User: Which surface does this binder cover? Its target is a ferredoxin from Bacillota: MARVDEIVISNGCIGCGRCVKSCFTDVLRMNPETKRPEAKYLEECEWCLICEEQCPVNAIYVKPHIPVKIPHSF

The starting antibody Fv is: VH: EVQLVESGGGLVQPDGSLRLSCAVSGYSNIYKLNLNWIRQTPGKGLEWVASVILDEYEFYNPSVKGRITISRDGSKNTFYLQMNSLRAEDTAVYYCAKDAGYRLSREFGVWGQGTLVTVSS VL: DIQLTQSPSSLSASVGDRVTITCRASKSISDYDPYNFNWYQQKPGRAPKLLIYAASKLQSGVPSRFSGSGSGTHFTLTISSLQPEDFATYYCQQMDGPLATFGQGTKVEIK

Predicted complex (target, then binder):
Amino acid sequence: MARVDEIVISNGCIGCGRCVKSCFTDVLRMNPETKRPEAKYLEECEWCLICEEQCPVNAIYVKPHIPVKIPHSF
Amino acid sequence: EVQLVESGGGLVQPDGSLRLSCAVSGYSNIYKLNLNWIRQTPGKGLEWVASVILDEYEFYNPSVKGRITISRDGSKNTFYLQMNSLRAEDTAVYYCAKDAGYRLSREFGVWGQGTLVTVSS
Amino acid sequence: DIQLTQSPSSLSASVGDRVTITCRASKSISDYDPYNFNWYQQKPGRAPKLLIYAASKLQSGVPSRFSGSGSGTHFTLTISSLQPEDFATYYCQQMDGPLATFGQGTKVEIK
């Protein structure tokens, strides 16, 4: 079973914390010294991709990235 | 297509003030854009001045600390740069630019034509 | 805090030449994947135009003769076969959080 290997934060991160606030499984935590999110509890990640959607500068990426699945018509 | 047009440049005395405008067309909600001011001189080349990220976050180059503010007026779809306590080193062409918005990157994707500010001695 | 130094500052070349421009960062900026390192072209009297983003990706509408590469402190822009419209000044640029800095530029002139 595939699992999240990494949550990448690019050097364009502005430190806003939107991704941390939106992470309902508390995978992400802000590092108070760097003002950057860290994946503290990666094994708890539900692969919802809300953190990517919330980032105003597109600085966060979940690896491996899961394509959107189209539901069965049945 | 988003287009940006700067105006308001001109000759200004030292310690004076000037407000630059960046009119945004081709997109109706300026508050959903990431917008930037970049200036250029022959001596210093290109220098980032300030950014606003959506309707929430503002960032300034430390070199302009306390002398520059940015703002937006949604009713005019216009982005502003207010410059105070102007110095000779503020003489430059000022560009307005919009982030391109590519995933996992941040870059200045769309630029206006620029407006010249000259601070006389 | 990160300074970018381009080399050369200027060069003369002929149509058809392969041109390589180097940009060096004072600190490593490739600890991230992907990372923000960009290249711009500027012609006299005109605004800069984005060419390359994320070190190696072509902006929409940019000819494939332009390519970017690099990591860490060393980045390059290559023009594989110089065309008349490519005589311009080229700038590298990086992001460090919300802060942006540019290289000093490289002028590419006709020989």

Advisor: It covers mainly two target loops, S10 to C16 and P56 to A59, plus neighbouring strand residues and helical R18. Numbering runs sequentially along each chain. All structures and binding effects here are computed, not measured.

User: Light-chain Y32, in CDR-L1, rests against target N11. What does Y32→W do to binding strength?

Advisor: Predicted strength decreases, so the starting design remains the current lead. No reliable pose emerges; the larger ring may not fit.

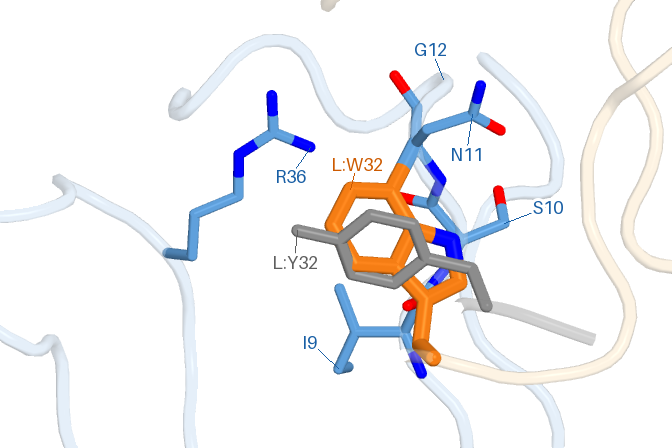
Light-chain Y32→W near target S10 and N11, with the old side chain gray, the new one orange and target residues blue. Each close-up shows one of several predicted models, with close polar atoms joined by dashes; the description keeps to bonds found in a majority of the models.

User: Heavy-chain L54, in CDR-H2, touches target P56. Does L54→A make the binder stick better?

Advisor: Yes, predicted binding improves, and this becomes the current lead. Alanine still touches P56, so leucine's extra bulk seems unnecessary, though the contacts don't explain the gain.

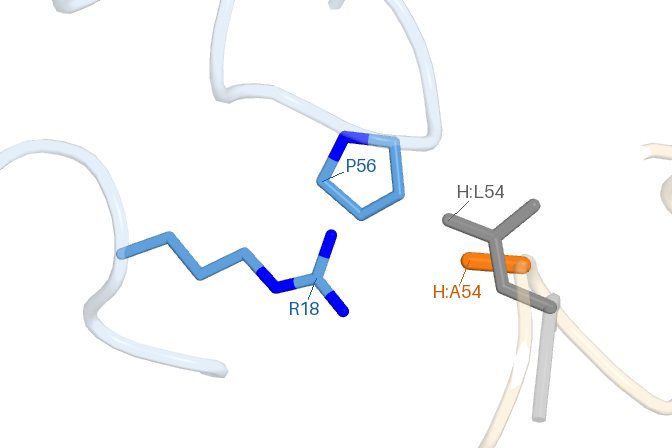
Heavy-chain L54→A with target R18 and P56.

User: Heavy-chain Y57 lies against target I14 and C16 and hydrogen-bonds to R18. Does Y57→R damage binding?

Advisor: It does; predicted binding suffers badly, with no dependable pose. Arginine probably suits this nonpolar patch poorly and may repel R18.

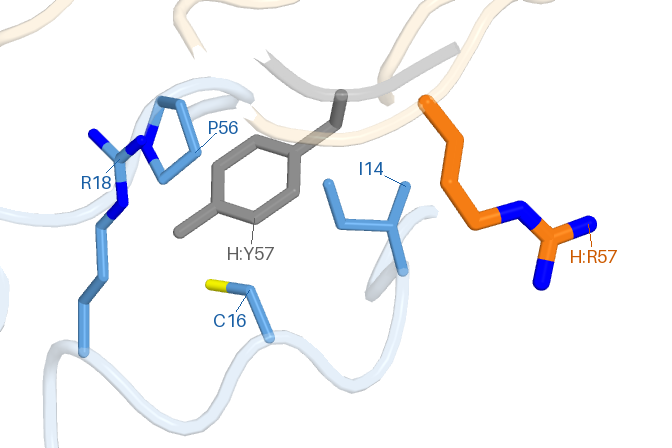
Heavy-chain Y57→R with target I14, C16 and R18.

User: Light-chain N36, in CDR-L1, contacts target N11. What is the impact of N36→T?

Advisor: Predicted strength is essentially unaffected, and the edit is not kept. Threonine makes a backbone hydrogen bond with N11, while light-chain Y35 loses target S10. A similarly sized polar residue apparently serves.

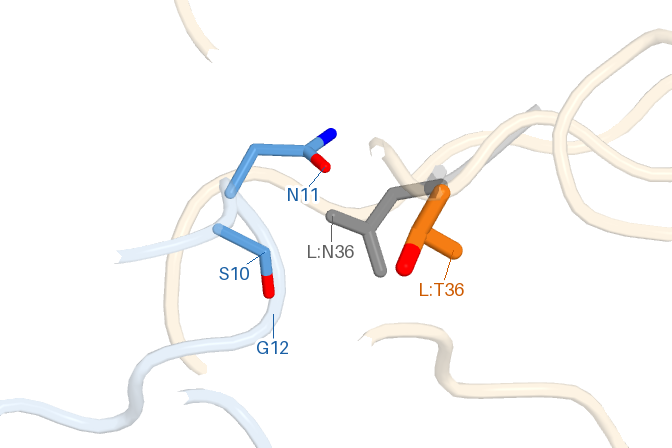
Light-chain N36→T with target S10, N11 and G12.

User: Heavy-chain R103, in CDR-H3, leans on target Y61, and light-chain P98, in CDR-L3, on I14. Does heavy-chain R103→Y + light-chain P98→S help?

Advisor: No, predicted binding worsens. Tyrosine still meets Y61, but serine only grazes I14, and light-chain N36 loses N11. Losing proline's nonpolar ring may matter, though either edit could be responsible.

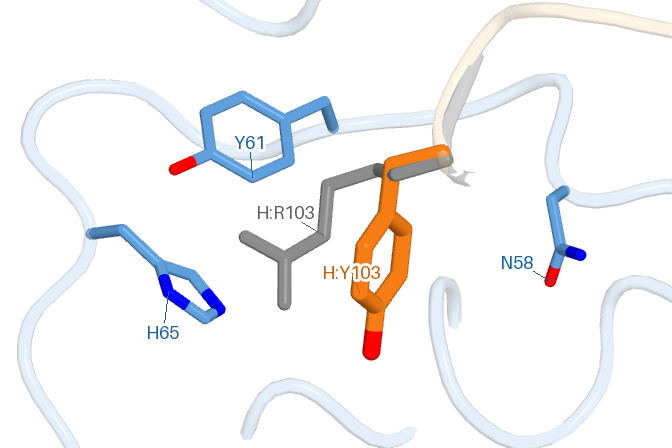
Heavy-chain R103→Y with target N58 and Y61.

User: Heavy-chain S105 just brushes target V57 and N58. With light-chain P98 again against I14, is heavy-chain S105→L + light-chain P98→L harmful?

Advisor: It is; predicted binding drops steeply, and no trustworthy pose appears. Either leucine might crowd the interface or reshape its loop.

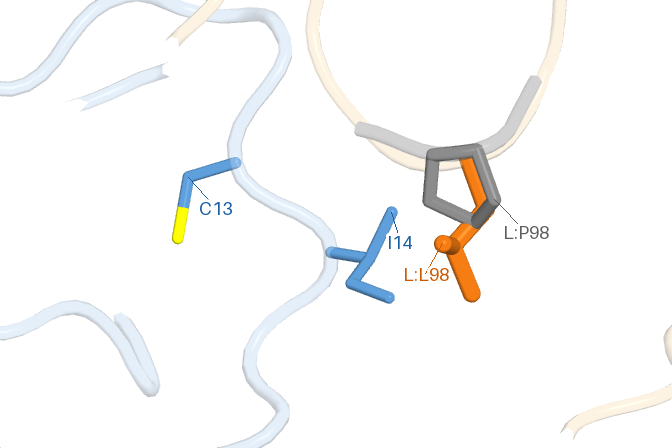
Light-chain P98→L laid onto the earlier design's pose, with target C13 and I14.

User: Light-chain N36 touches target N11, and light-chain G97 hydrogen-bonds to it, backbone to backbone. What does N36→W + G97→Y do?

Advisor: Predicted strength decreases sharply, without a settled pose. Two large rings plausibly overfill the space around N11, but their effects can't be separated.

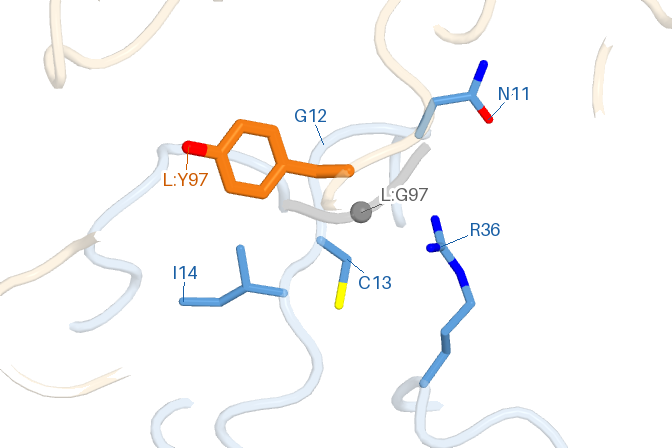
Light-chain G97→Y with target N11 through I14.

User: Heavy-chain G101, in CDR-H3, makes a backbone hydrogen bond with target N58. Does G101→S tighten binding?

Advisor: No, predicted binding stays roughly where it was, and glycine stays. Serine keeps that bond, and heavy-chain R103 gains a salt bridge to target E52 without evident benefit. The position seems to have room for a side chain.

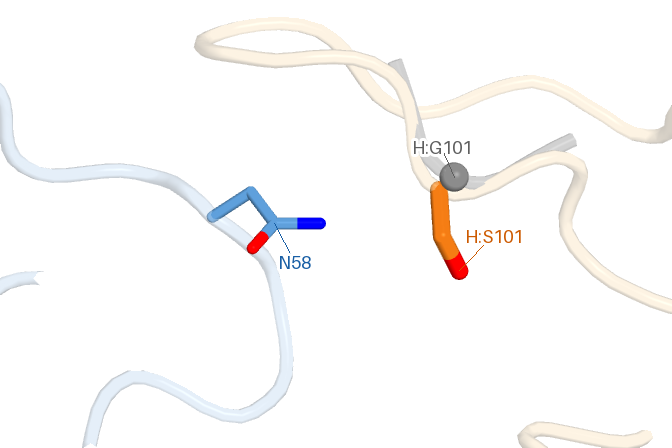
Heavy-chain G101→S with target N58.

User: Returning to light-chain N36, against target N11, does N36→H damage binding?

Advisor: It does, severely, in the prediction, and the pose is uncertain. Since threonine is tolerated, histidine's ring may be too bulky.

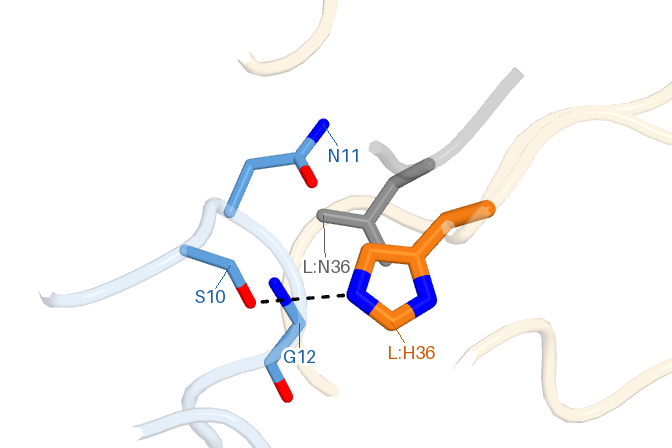
Light-chain N36→H with target S10, N11 and G12.

User: And what is the impact of light-chain N36→S at that same N11 contact?

Advisor: Predicted strength decreases. Serine gives up N11 and merely skims target G12. The heavy chain gains contacts with N58 and G12 but loses some with V8, P56 and Y61. Serine may be too small to support this loop as asparagine or threonine does.

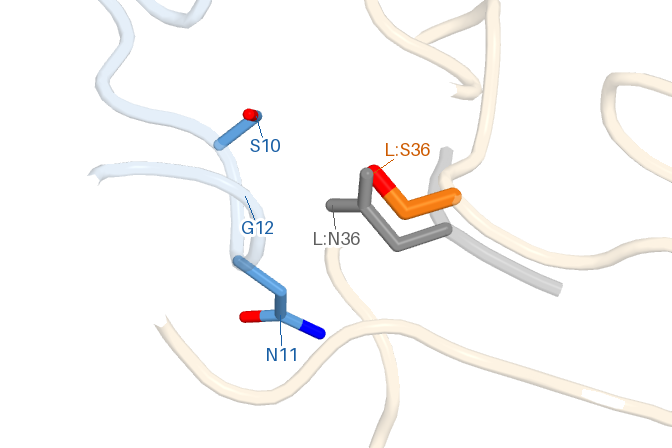
Light-chain N36→S with target S10, N11 and G12.

User: Heavy-chain R103 meets target Y61, while heavy-chain S105 grazes V57 and N58. Does R103→N + S105→N improve binding?

Advisor: No, it is predicted to bind worse. Neither asparagine holds a lasting target contact, and light-chain Y35 loses S10. Position 103 may need more reach, although neither edit is isolated.

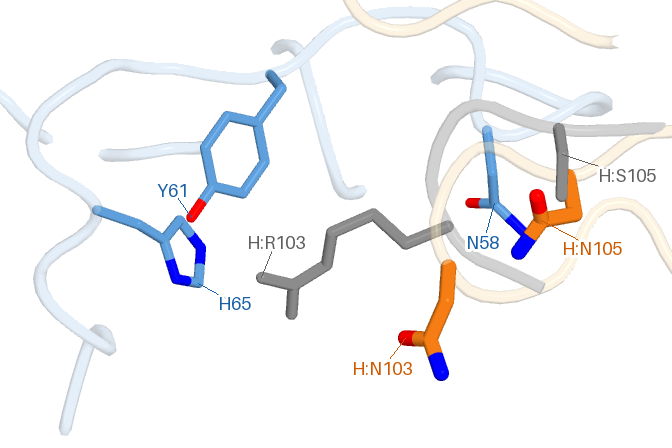
Heavy-chain R103→N + S105→N with target N58 and Y61.

User: Heavy-chain N34, in CDR-H1, hydrogen-bonds to the backbone of target P56, and light-chain D96 lightly touches N11. Does heavy-chain N34→G + light-chain D96→Y hurt?

Advisor: It does; predicted binding falls a long way, leaving no reliable pose. Glycine cannot make asparagine's side-chain bond, and tyrosine may crowd N11; either could explain it.

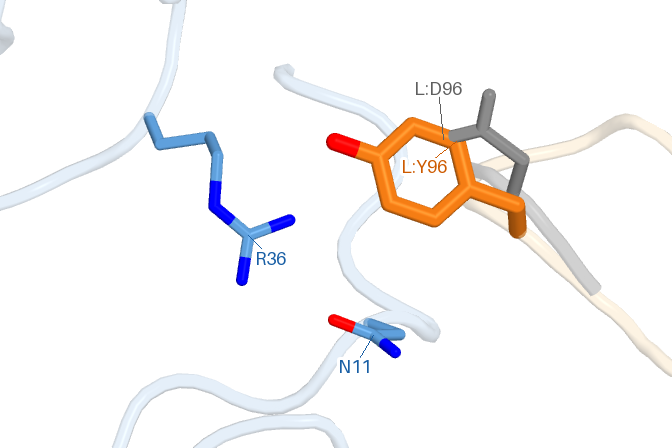
Light-chain D96→Y with target N11 and R36.

User: Heavy-chain Y57 covers target I14 and C16 and hydrogen-bonds to R18. What does Y57→F do?

Advisor: Predicted strength barely changes, and tyrosine is retained. Phenylalanine loses the R18 bond but still covers I14 and C16. Alongside the arginine trial, this suggests the ring matters more than the hydroxyl.

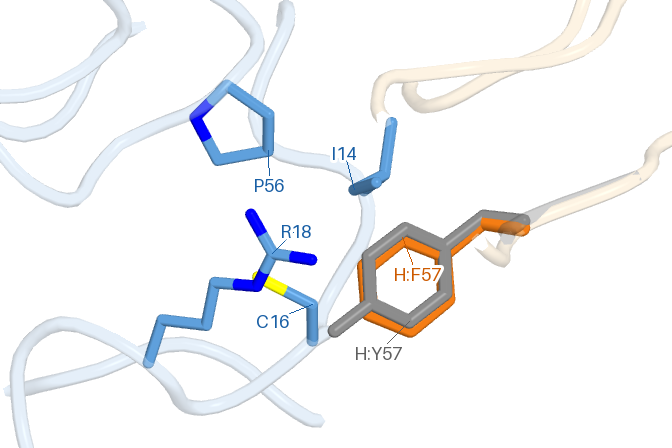
Heavy-chain Y57→F with target I14, C16 and R18.

User: Heavy-chain L104 nestles against target V8, A59, I60 and Y61, with backbone bonds to S10 and N58. Light-chain Y35 touches S10. Does heavy-chain L104→M + light-chain Y35→F bind better?

Advisor: No, predicted binding is about level, and neither edit is kept. Methionine fills the same patch and keeps the N58 bond, touching S10 without bonding to it. Phenylalanine leaves S10 and just brushes N11. Contacts gained elsewhere, including light-chain N36 bonding to N11, may compensate.

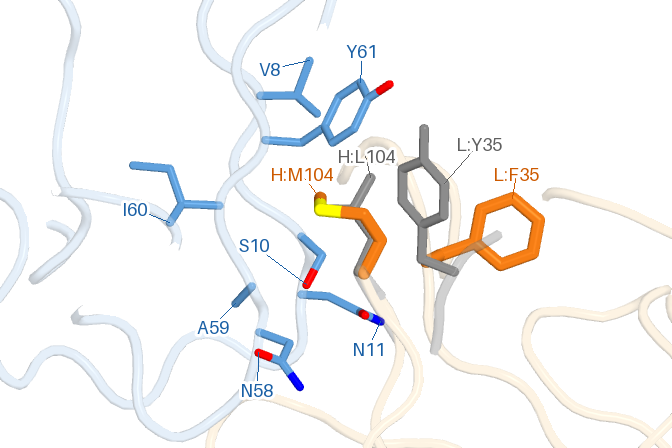
Heavy-chain L104→M + light-chain Y35→F with target V8, S10, N11 and N58 through Y61.

User: Heavy-chain G101 has its backbone bond with target N58. Does G101→L damage binding?

Advisor: It doesn't; predicted binding improves, making this the current lead. Leucine keeps the bond and reaches target V57, while heavy-chain R103 gains a hydrogen bond to Y61 and light-chain M95 one to N11. Leucine probably supplies nonpolar contact that glycine and serine cannot.

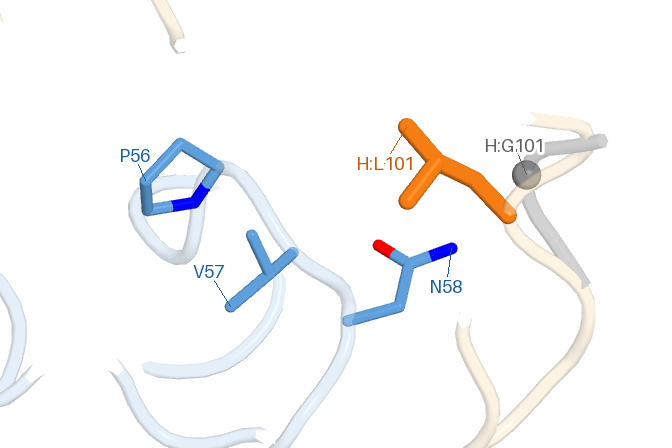
Heavy-chain G101→L with target P56, V57 and N58.

User: Heavy-chain E107 has no persistent target contact, and light-chain M95 makes a backbone hydrogen bond with N11. What is the impact of heavy-chain E107→S + light-chain M95→F?

Advisor: Predicted strength increases, and both edits enter the current lead. Serine likewise stays off the target, and phenylalanine keeps the N11 bond. Light-chain N36 gains a hydrogen bond to S10, while heavy-chain L101 loses its bond to N58. The benefit may be indirect, and neither edit can be credited alone.

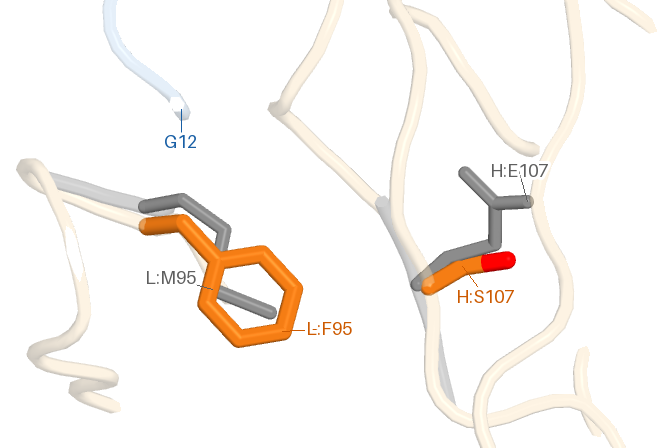
Light-chain M95→F + heavy-chain E107→S with target G12.

User: Light-chain G97 pairs its backbone with that of target N11. Does G97→M make the binder stick better?

Advisor: No, predicted binding worsens. Methionine touches target C13, I14, G15, K35 and R36, but the N11 bond disappears. Glycine probably permits a close backbone approach that those contacts cannot replace.

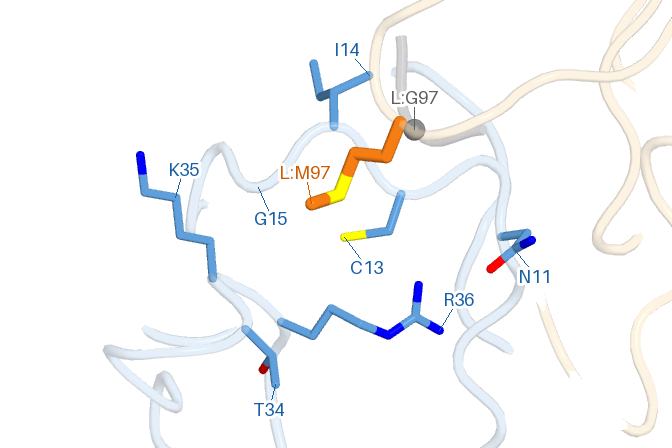
Light-chain G97→M with target N11, C13, I14, G15, K35 and R36.

User: Which design comes out best, and what does this target want?

Advisor: The best carries heavy-chain L54→A + G101→L + E107→S and light-chain M95→F. It is predicted to bind far better than the start, with moderate confidence in its interface.

Its sequence is: VH: EVQLVESGGGLVQPDGSLRLSCAVSGYSNIYKLNLNWIRQTPGKGLEWVASVIADEYEFYNPSVKGRITISRDGSKNTFYLQMNSLRAEDTAVYYCAKDALYRLSRSFGVWGQGTLVTVSS VL: DIQLTQSPSSLSASVGDRVTITCRASKSISDYDPYNFNWYQQKPGRAPKLLIYAASKLQSGVPSRFSGSGSGTHFTLTISSLQPEDFATYYCQQFDGPLATFGQGTKVEIK

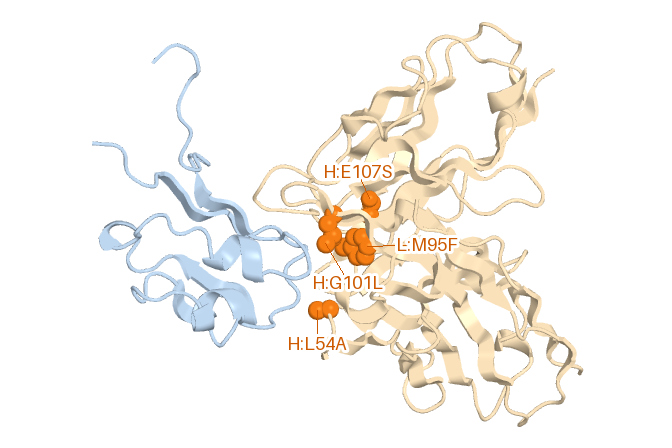
The whole final complex, with the target pale blue, the binder pale orange and side chains differing from the start as orange spheres.

The predictions favor nonpolar cover over the target's hydrophobic patches: an aromatic ring at heavy-chain 57 over I14 and C16, leucine at heavy-chain 101 against V57, and leucine or perhaps methionine at heavy-chain 104 against V8 and A59 through Y61. Beside P56, they prefer alanine to leucine at heavy-chain 54.

Around target N11, they favor a close, hydrogen-bonded fit, with glycine at light-chain 97 and asparagine or threonine at light-chain 36. Heavy-chain N34 and R103 and light-chain P98 also look worth keeping, though that evidence comes from paired edits.

They disfavor arginine at heavy-chain 57, tryptophan at light-chain 32, histidine or serine at light-chain 36, and bulk at light-chain 97.